A binder at this site had to reconcile three kinds of chemistry: a strand edge with backbone groups available for hydrogen bonding, a nonpolar helical face beside it, and a largely acidic rim. The target was a baseplate protein J-like domain-containing protein from Amycolatopsis, and the binder was a 63-residue minibinder. All structures here were computed, and every verdict on binding is a prediction drawn from the modelled interface.

Target sequence: MISEELRDTDVVAELQLWFPARDLATAVEACQGLIAGLGAWRFSIGPGNTDPPGPYDARLVIRSRSREGESAIQAIRRVALGHLEVIGLDPALLEIVELRGRPFGRVFRAELPDGIRATMIVERGRDPFGTEPEEIETEELEPLGPEGGFDEDEIRELMDLVHAATSTRIVIVAEISGADGIDAREMVRELAGDLRRQTFPSEEDIEVSEPRRRPSGTIEVAALVGGTEREAFEAVEAAARALRTFTWLEPAPVDDPRREDYFAVEAVPQEQFVRLEVHAATGLGVFG

Starting binder: MDRRVRFIDTPYTEEEVFSMLHNARRITVQGQRRGNSLVGKIIIVDPQGENETVVPFEQPSRR

Backbone model:
């Protein structure tokens, strides 16, 4: 049976993180593992509300069930300590306090690696986003089952989409003669690997498209090299310099109504590469 | 594209959503499990912080 409502006995934690990040993509990268590992029910990422905008922050909301027979304090302590273990913070940082007859857990002034600061508030039966009932005006989504949690892989995939949309990505596109689709994919994967090793280090797997046969009999394949902090123009320039076995034309803007900073560079055709291009823009992926 | 996250019940194309995410000041994601899927919405705040766009999504389970 799937529960459709937040229960009075549910424990809700709000985790606030502040980053030395200067843009959304870096903030997303910094917190995606925590969001996935905690199974956040809701998360919000953006700059502080100042002029100029302050350091980036993230606000995570995690829902947990109480166990049978737990008092409010017992449930709050158990859940808070569990979250601290996932985050990697000292359990001694947890304070259980009571305000106007209501117990809650809190963690102030916690520090994480890479200059990240954290606070956490844990209480039973309250939605920390509940001061504005925006959810009432939209059709309410069906509540999750008893745990209310999300699969880590599900959240990670969603975070990968957000990260891809907010960062500059580099894609190689090639049209290859004299090879079948398997060989063409391997040739492009090798170029992507070379580029990654020399210029765009990344822990992501190199994603290679399905091959597409052109009317001429050539095979078109694309490979996602990875993300970069460089601007799109600088990224394609760096790629051309790194792949020295090709002669490159000058980088040029790509007219794409979805994107303002989209550049590509094209190689002079040689050997089996009838067409070879490196593309850089925010949110690029391999074509299907 | 072989992406498992699908935008649903929205007048925006996928490309328009990506553009809004690219230019976002703040994003908020909220989700719930429905059967074998994660369903939810992405709330995108524009660069000036004045407007919100809500994009519902669905993500089938890997199972």
């Amino acid at each position: 049976m799937i529960s459709e409502e937040l229960r009075d006995t549910d424990v809700v934690a709000e985790l606030q993180l502040w980053f030395p990040a200067r843009d959304l993509a870096t903030a997303v990268e910094a917190c995606q593992g925590l969001i996935a590992g905690l199974g956040a029910w809701r998360f919000s990422i953006g700059p502080g509300n100042t002029d100029p905008p302050g350091p980036y922050d993230a606000r995570l909301v995690i829902r947990s069930r109480s166990r049978e027979g737990e008092s409010a304090i017992q449930a709050i302590r158990r859940v808070a300590l569990g979250h601290l273990e996932v985050i990697g913070l000292d359990p001694a940082l947890l304070e259980i306090v009571e305000l106007r007859g209501r117990p809650f857990g809190r963690v102030f002034r916690a520090e994480l690696p890479d200059g990240i600061r954290a606070t956490m508030i844990v209480e039973r039966g309250r939605d920390p986003f509940g001061t504005e009932p925006e959810e009432i005006e939209t059709e309410e989504l069906e509540p999750l089952g008893p745990e209310g949690g999300f699969d880590e892989d599900e959240i990670r995939e969603l975070m990968d989409l957000v990260h891809a949309a907010t960062s500059t990505r580099i894609v190689i596109v090639a049209e290859i003669s004299g090879a079948d689709g398997i060989d063409a994919r391997e040739m492009v994967r090798e170029l992507a690997g070379d580029l990654r090793r020399q210029t765009f280090p990344s822990e992501e797997d190199i994603e290679v498209s399905e091959p597409r046969r052109r009317p001429s009999g050539t095979i078109e394949v694309a490979a996602l090299v990875g993300g970069t902090e460089r601007e799109a123009f600088e990224a394609v320039e760096a790629a051309a310099r790194a792949l020295r076995t090709f002669t490159w034309l000058e980088p040029a803007p790509v007219d794409d109504p979805r994107r303002e900073d989209y550049f590509a560079v094209e190689a002079v055709p040689q050997e089996q590469f009838v067409r070879l291009e490196v593309h850089a823009a925010t949110g690029l992926g391999v074509f299907g | 594209m072989d992406r498992r996250v699908r935008f649903i019940d929205t007048p925006y194309t996928e490309e328009e959503v990506f553009s809004m995410l690219h230019n976002a000041r703040r994003i908020t994601v909220q989700g719930q499990r429905r059967g074998n899927s994660l369903v939810g919405k992405i709330i995108i705040v524009d660069p000036q912080g004045e407007n919100e766009t809500v994009v519902p999504f669905e993500q089938p389970s890997r199972r």

At the start, the binder's first strand paired with the target's strand at Trp41, Phe43 and Ile45. Its helix lay near target Ala165, Arg258 and Thr282, while both ends of its chain approached the target helix carrying Glu157 and Leu161.

The first candidate combined R25L and R34Q and was predicted to be neutral. Both replacements lay in the binder's first strand. Leu25 kept the arginine's contact with target Pro47 and added Thr50, while position 34 only grazed the target with either side chain. Neither positive charge seemed necessary, and the starting binder remained the working design.

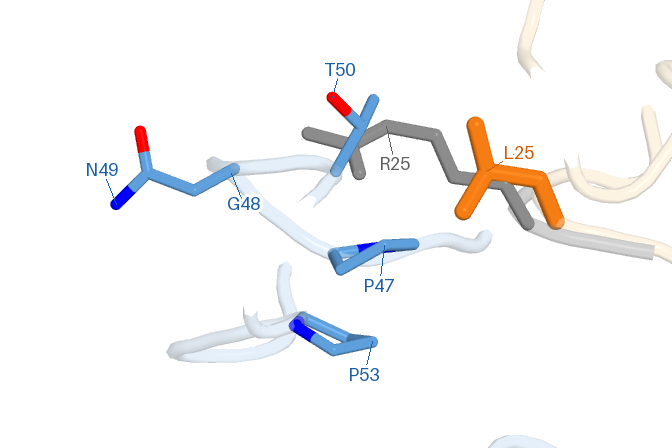
R25L beside target Pro47, Thr50 and Pro53, with the old side chain gray, the new one orange and target residues blue. Here and below, any dashes link polar atoms that lie close in one sampled model; the description keeps to bonds found in a majority of the models.

With H22T and V29W, the modelled interaction got weaker. In the binder's helix, Thr22 traded the histidine's hydrogen bond to target Thr282 for one to the Ala165 backbone. On the strand, Val29 had rested against target Phe43 and Leu158, and tryptophan also reached Ile45, Met159 and Val162. Its bulk may have crowded the space between target strand and helix, though the helix replacement could share the blame.

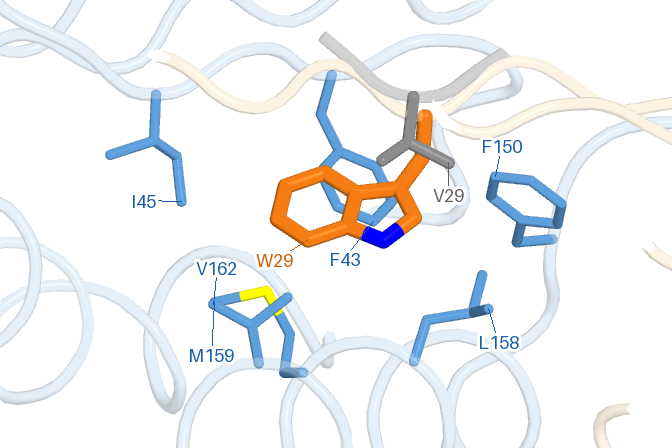
V29W among target Phe43, Ile45, Leu158, Met159 and Val162.

V29E with L38W was predicted to be strongly deleterious. Binder Val29 had touched target Phe43 and Leu158, and Leu38, on the second strand, had touched Phe150. The candidate could not be placed reliably, so its new contacts were unknown. Burying a carboxylate among nonpolar groups is a plausible cause, as is the larger ring at position 38.

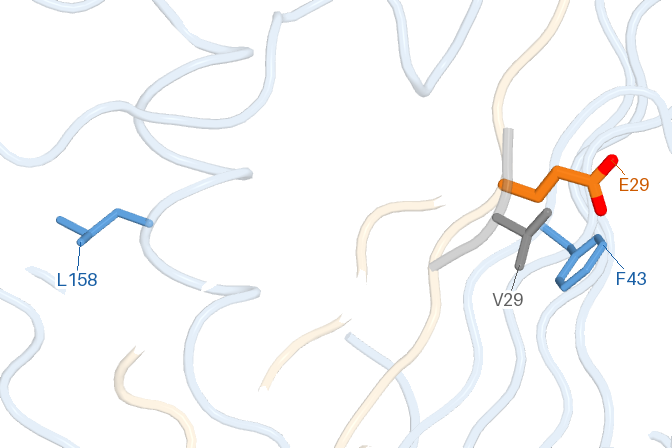
V29E near target Phe43 and Leu158.

The modelled interaction got stronger with H22R and G31L. Arg22 preserved the histidine's contacts with target Thr282 and added a salt bridge to Asp261. Gly31 had offered only a backbone hydrogen bond to target Trp41; leucine kept it and laid a side chain against Trp41 and Phe150. Covering those aromatic rings probably helped, although the two effects were not separated. Both replacements entered the working design.

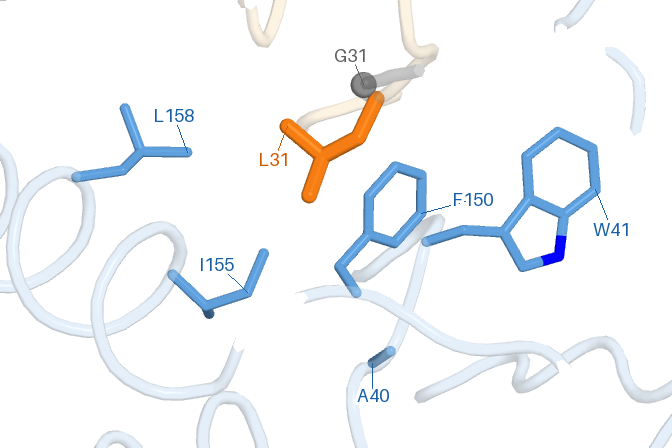
G31L beside target Trp41, Phe150 and Ile155.

V5Q and Q30D together left predicted binding about the same. In the binder's N-terminal loop, Gln5 lost the valine's contacts with target Leu158 and Leu161. On the strand, Asp30 gave up the glutamine's contact with target Pro133 but formed a salt bridge with Arg42. The loss and gain may have cancelled, or both may have been minor.

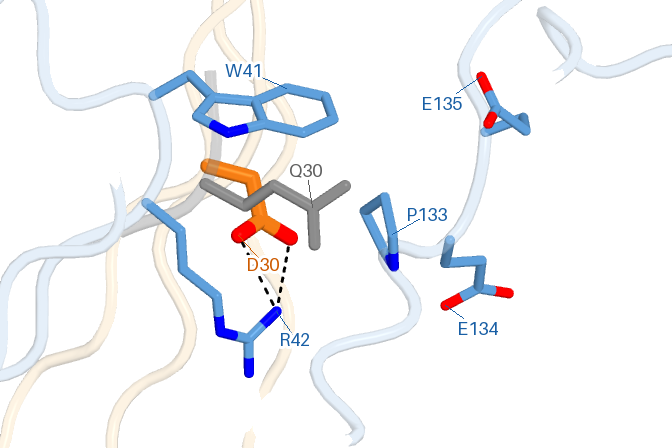
Q30D near target Arg42 and Pro133.

Next came R4L with R25D, a pair predicted to be neutral. Binder Leu4 still touched target Glu157, without the arginine's salt bridge or backbone hydrogen bond. Asp25 stayed against target Pro47 despite the reversed charge, again suggesting that position 25 asked little of its side chain.

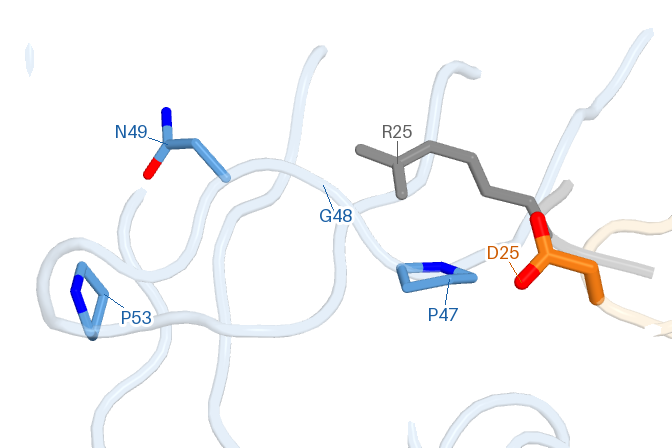
R25D beside target Pro47, Gly48 and Pro53.

R22Y and R62K made no clear difference to the modelled interaction. Binder Tyr22 remained against target Thr282 but lost both the hydrogen bond to it and the salt bridge to Asp261. In the tail, lysine merely brushed target Glu157, as arginine had. The polar contacts of Arg22 therefore looked dispensable.

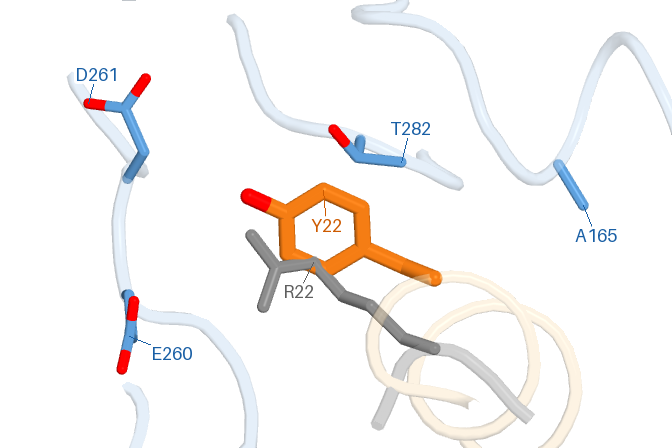
R22Y near target Asp261 and Thr282.

Under R26L and L31S, the modelled interaction got much weaker. Binder Arg26 had formed a salt bridge with target Asp57 and hydrogen bonds to Ser44 and the backbone of Gly46 and Pro47. Leucine could make none of these and simply leaned on Ser44 and Ile45, while binder Thr28 also lost its bond to Ser44. Ser31 added a hydrogen bond to the target Trp41 backbone and still touched Phe150, but no longer covered Trp41. Either the polar network or the nonpolar cover could have mattered more.

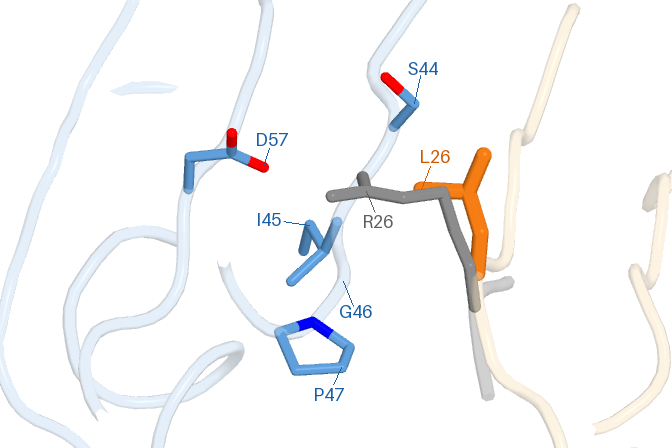
R26L near target Ser44, Ile45, Gly46, Pro47 and Asp57.

The combination of R22A and V45T was predicted to be beneficial. Ala22 shed the arginine's salt bridge and hydrogen bond, retaining only contact with target Thr282. Position 45, on the binder's second strand, had no lasting target contact before or after. Elsewhere, binder Glu14 and Glu15 met target Phe287, and Met1 met Glu207. The helix may have settled differently, but contacts at the replaced positions did not explain the gain. This became the working design, with Leu31 retained.

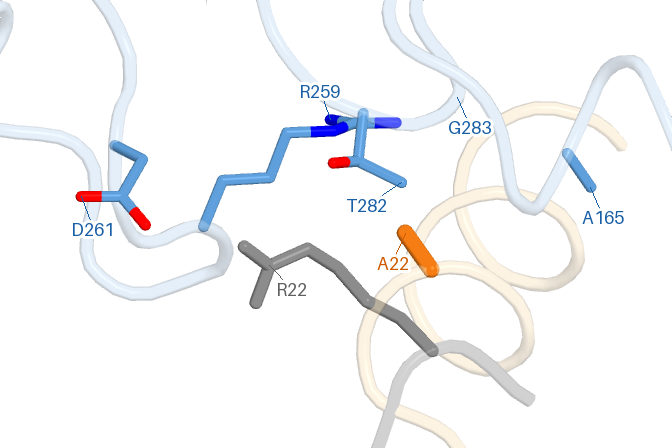
R22A near target Ala165, Asp261 and Thr282.

L31R and Q32R weakened the modelled interaction. Binder Arg31 still reached target Phe150 and Ile155 but lost both the leucine's contact with Trp41 and the backbone hydrogen bond to it. Arg32 kept target Leu141 and exchanged Ile136 for Glu4, while binder Arg34 lost its salt bridge to Glu140. A charge at position 31 probably suited the nonpolar patch poorly, though it was not tested alone.

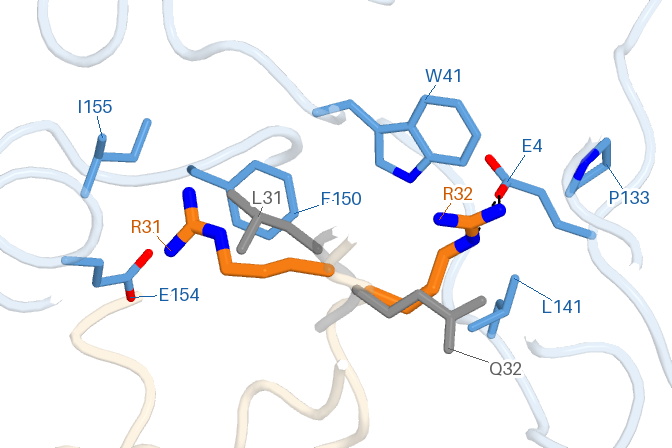
L31R and Q32R among target Glu4, Trp41, Leu141, Phe150 and Ile155.

R25L returned alongside R34A, and the predicted effect was neutral. Binder Leu25 held on to target Pro47 but not Pro53. Ala34 lost the arginine's salt bridge to target Glu140 and found no other partner. An ion pair at the rim competes with water, which may explain why this one could be spared.

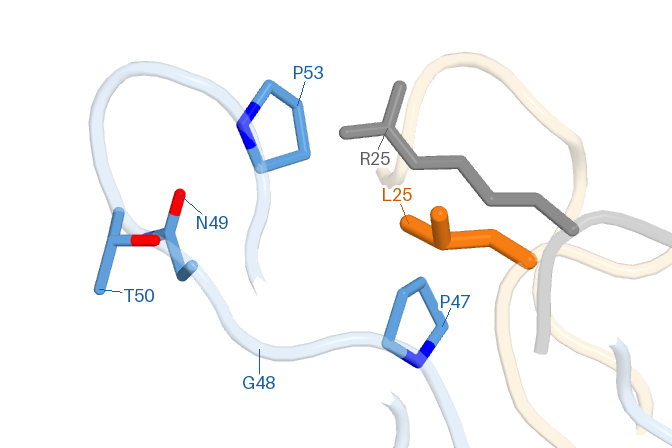
R25L beside target Pro47, Thr50 and Pro53.

V29Y with Q32I was predicted to be deleterious. Binder Tyr29 kept the valine's contacts with target Phe43, extended to Leu158, Met159 and Val162, and hydrogen-bonded to the Leu158 backbone. Ile32 lost target Ile136 and only skimmed Leu141, and binder Arg33 lost its backbone bond with Glu142. As with tryptophan, a large ring at position 29 added contacts in a poorer candidate, consistent with crowding, although Ile32 might also have been responsible.

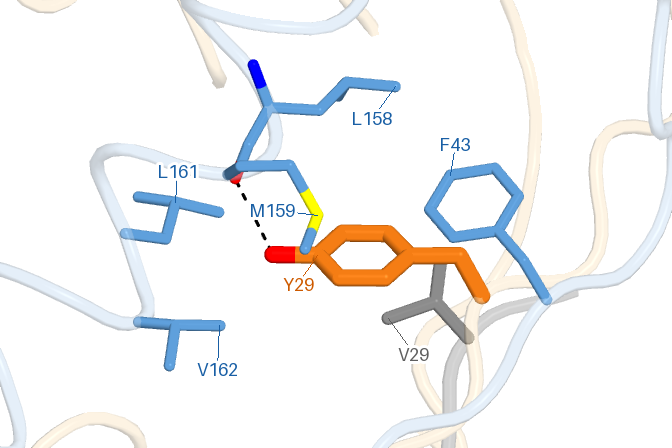
V29Y among target Phe43, Leu158, Met159 and Val162.

With I27Y and V29A, the modelled interaction was essentially unchanged. Binder Tyr27 retained the isoleucine's contact with target Leu24 and backbone pairing with Ile45, added Phe43, Met159 and Val162, and hydrogen-bonded to the Leu158 backbone. Ala29 preserved the valine's contacts with target Phe43. These strand positions faced the same way, so shrinking one may have made room for enlarging the other.

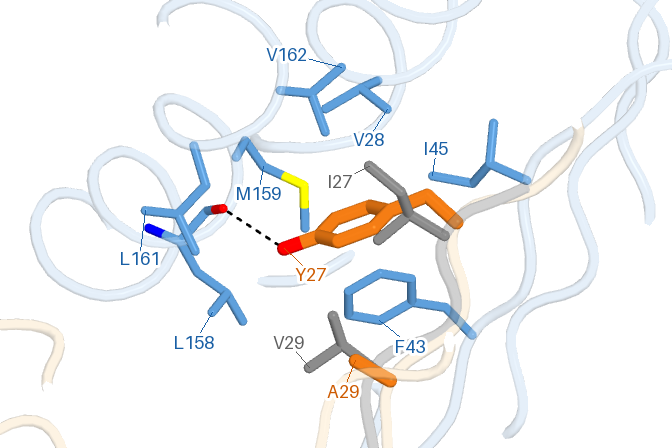
I27Y and V29A near target Phe43, Ile45, Leu158, Met159 and Val162.

A large predicted weakening followed I27M and G35Y. Binder Ile27 had touched target Leu24 and paired with Ile45, while Gly35, in the loop after the strand, had only brushed Glu140 and Glu142. No dependable bound arrangement emerged to show new contacts. Glycine permits turn geometries that tyrosine resists, so the loop may have been disrupted, but an effect of methionine could not be excluded.

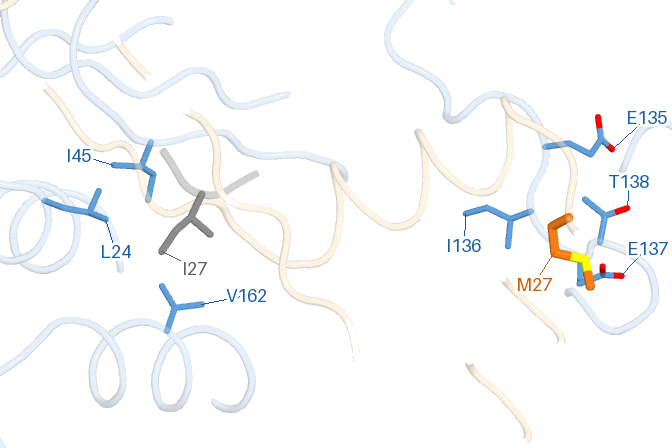
I27M laid onto the earlier design's pose, near target Leu24, Ile45 and Val162.

E15D and L21M, both in the binder's helix, were predicted to be neutral. Asp15 kept the glutamate's salt bridge to target Arg258 and added another to Arg259. Met21 extended the leucine's contact with target Ala165 to Leu161 and Val162. Each conserved the original chemistry, and the extra contacts brought no evident advantage.

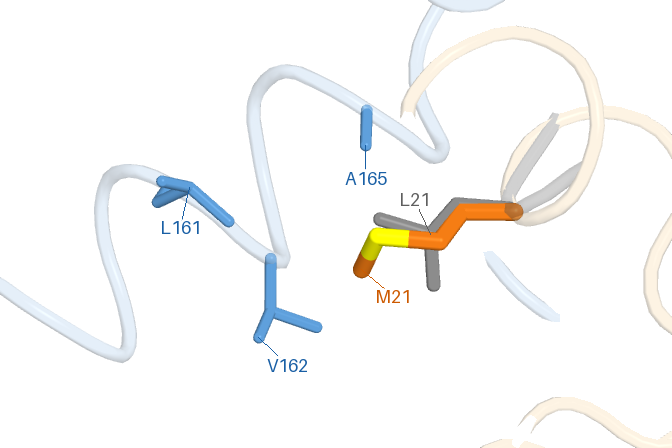
L21M against target Leu161, Val162 and Ala165.

The modelled interaction got weaker with D2S and Q59M. Ser2 removed a negative charge from the binder's N-terminus near target Asp205, which would ordinarily ease repulsion. On the third strand, Gln59 had hydrogen-bonded to target Glu157 and the Glu154 backbone, whereas methionine only rested against them. Binder Arg4 also lost its salt bridge to Glu157. Lost polar pairing with these acidic residues seemed the likelier cause.

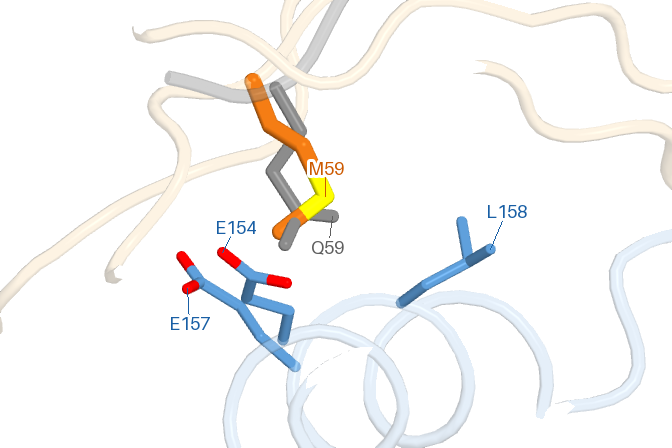
Q59M beside target Glu154, Glu157 and Leu158.

R3W and Q30M neither strengthened nor weakened the modelled interaction appreciably. Binder Trp3 gave up the arginine's salt bridge to target Glu207 and spread from Leu161 onto Asp160 and Ala164. Met30 stayed against target Arg42 but left Pro133. Broader surface contact may simply have offset the lost ion pair.

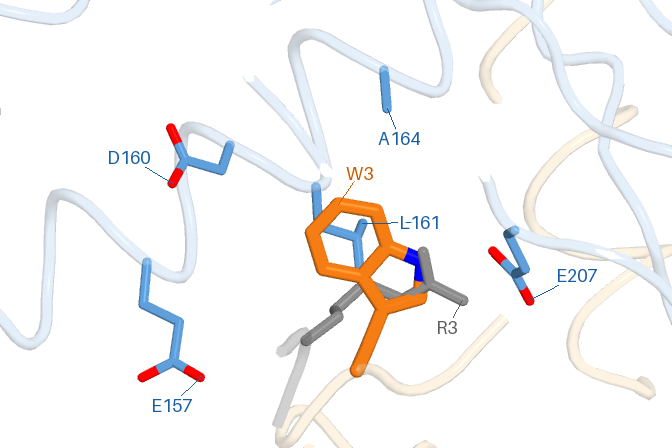
R3W near target Asp160, Leu161, Ala164 and Glu207.

The best design overall came from the R22A and V45T candidate and differed from the start by H22A, G31L and V45T. Its interface was modelled with confidence, and its predicted binding was far stronger than the starting binder's.

Final binder: MDRRVRFIDTPYTEEEVFSMLANARRITVQLQRRGNSLVGKIIITDPQGENETVVPFEQPSRR

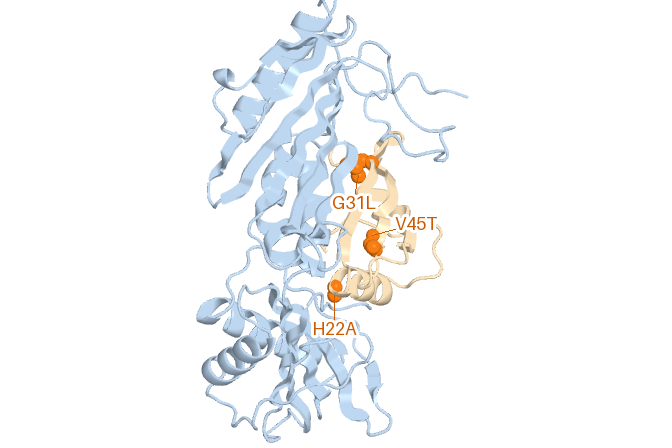
The final complex, with the target pale blue, the binder pale orange and the side chains that differ from the start as orange spheres.

Because replacements came in pairs, preferences at single positions remained inferences. The predictions favored a binder strand paired through positions 27, 29 and 31 with target Ile45, Phe43 and Trp41. Position 31 did best with leucine against target Trp41, Phe150 and Ile155. Position 29 suited a small nonpolar side chain, and position 27 suited isoleucine, or tyrosine when accompanied by Ala29. Polar anchors were favored on either side: binder Arg26 for target Asp57, Ser44 and the nearby backbone, and binder Gln59 for Glu154 and Glu157. In the binder's helix, Phe18 and Leu21 supplied nonpolar cover around target Ala165, and alanine sufficed at position 22.

Binder positions 3, 4, 25, 30 and 34 tolerated changes in charge or polarity, and extra contacts alone did not ensure a predicted gain. The predictions argued against aromatic or acidic residues at position 29, serine or arginine at 31, and nonpolar substitutes for Arg26 or Gln59. They also favored leaving Gln32, Gly35 and Leu38 in place, since each was replaced only in candidates predicted to bind more weakly.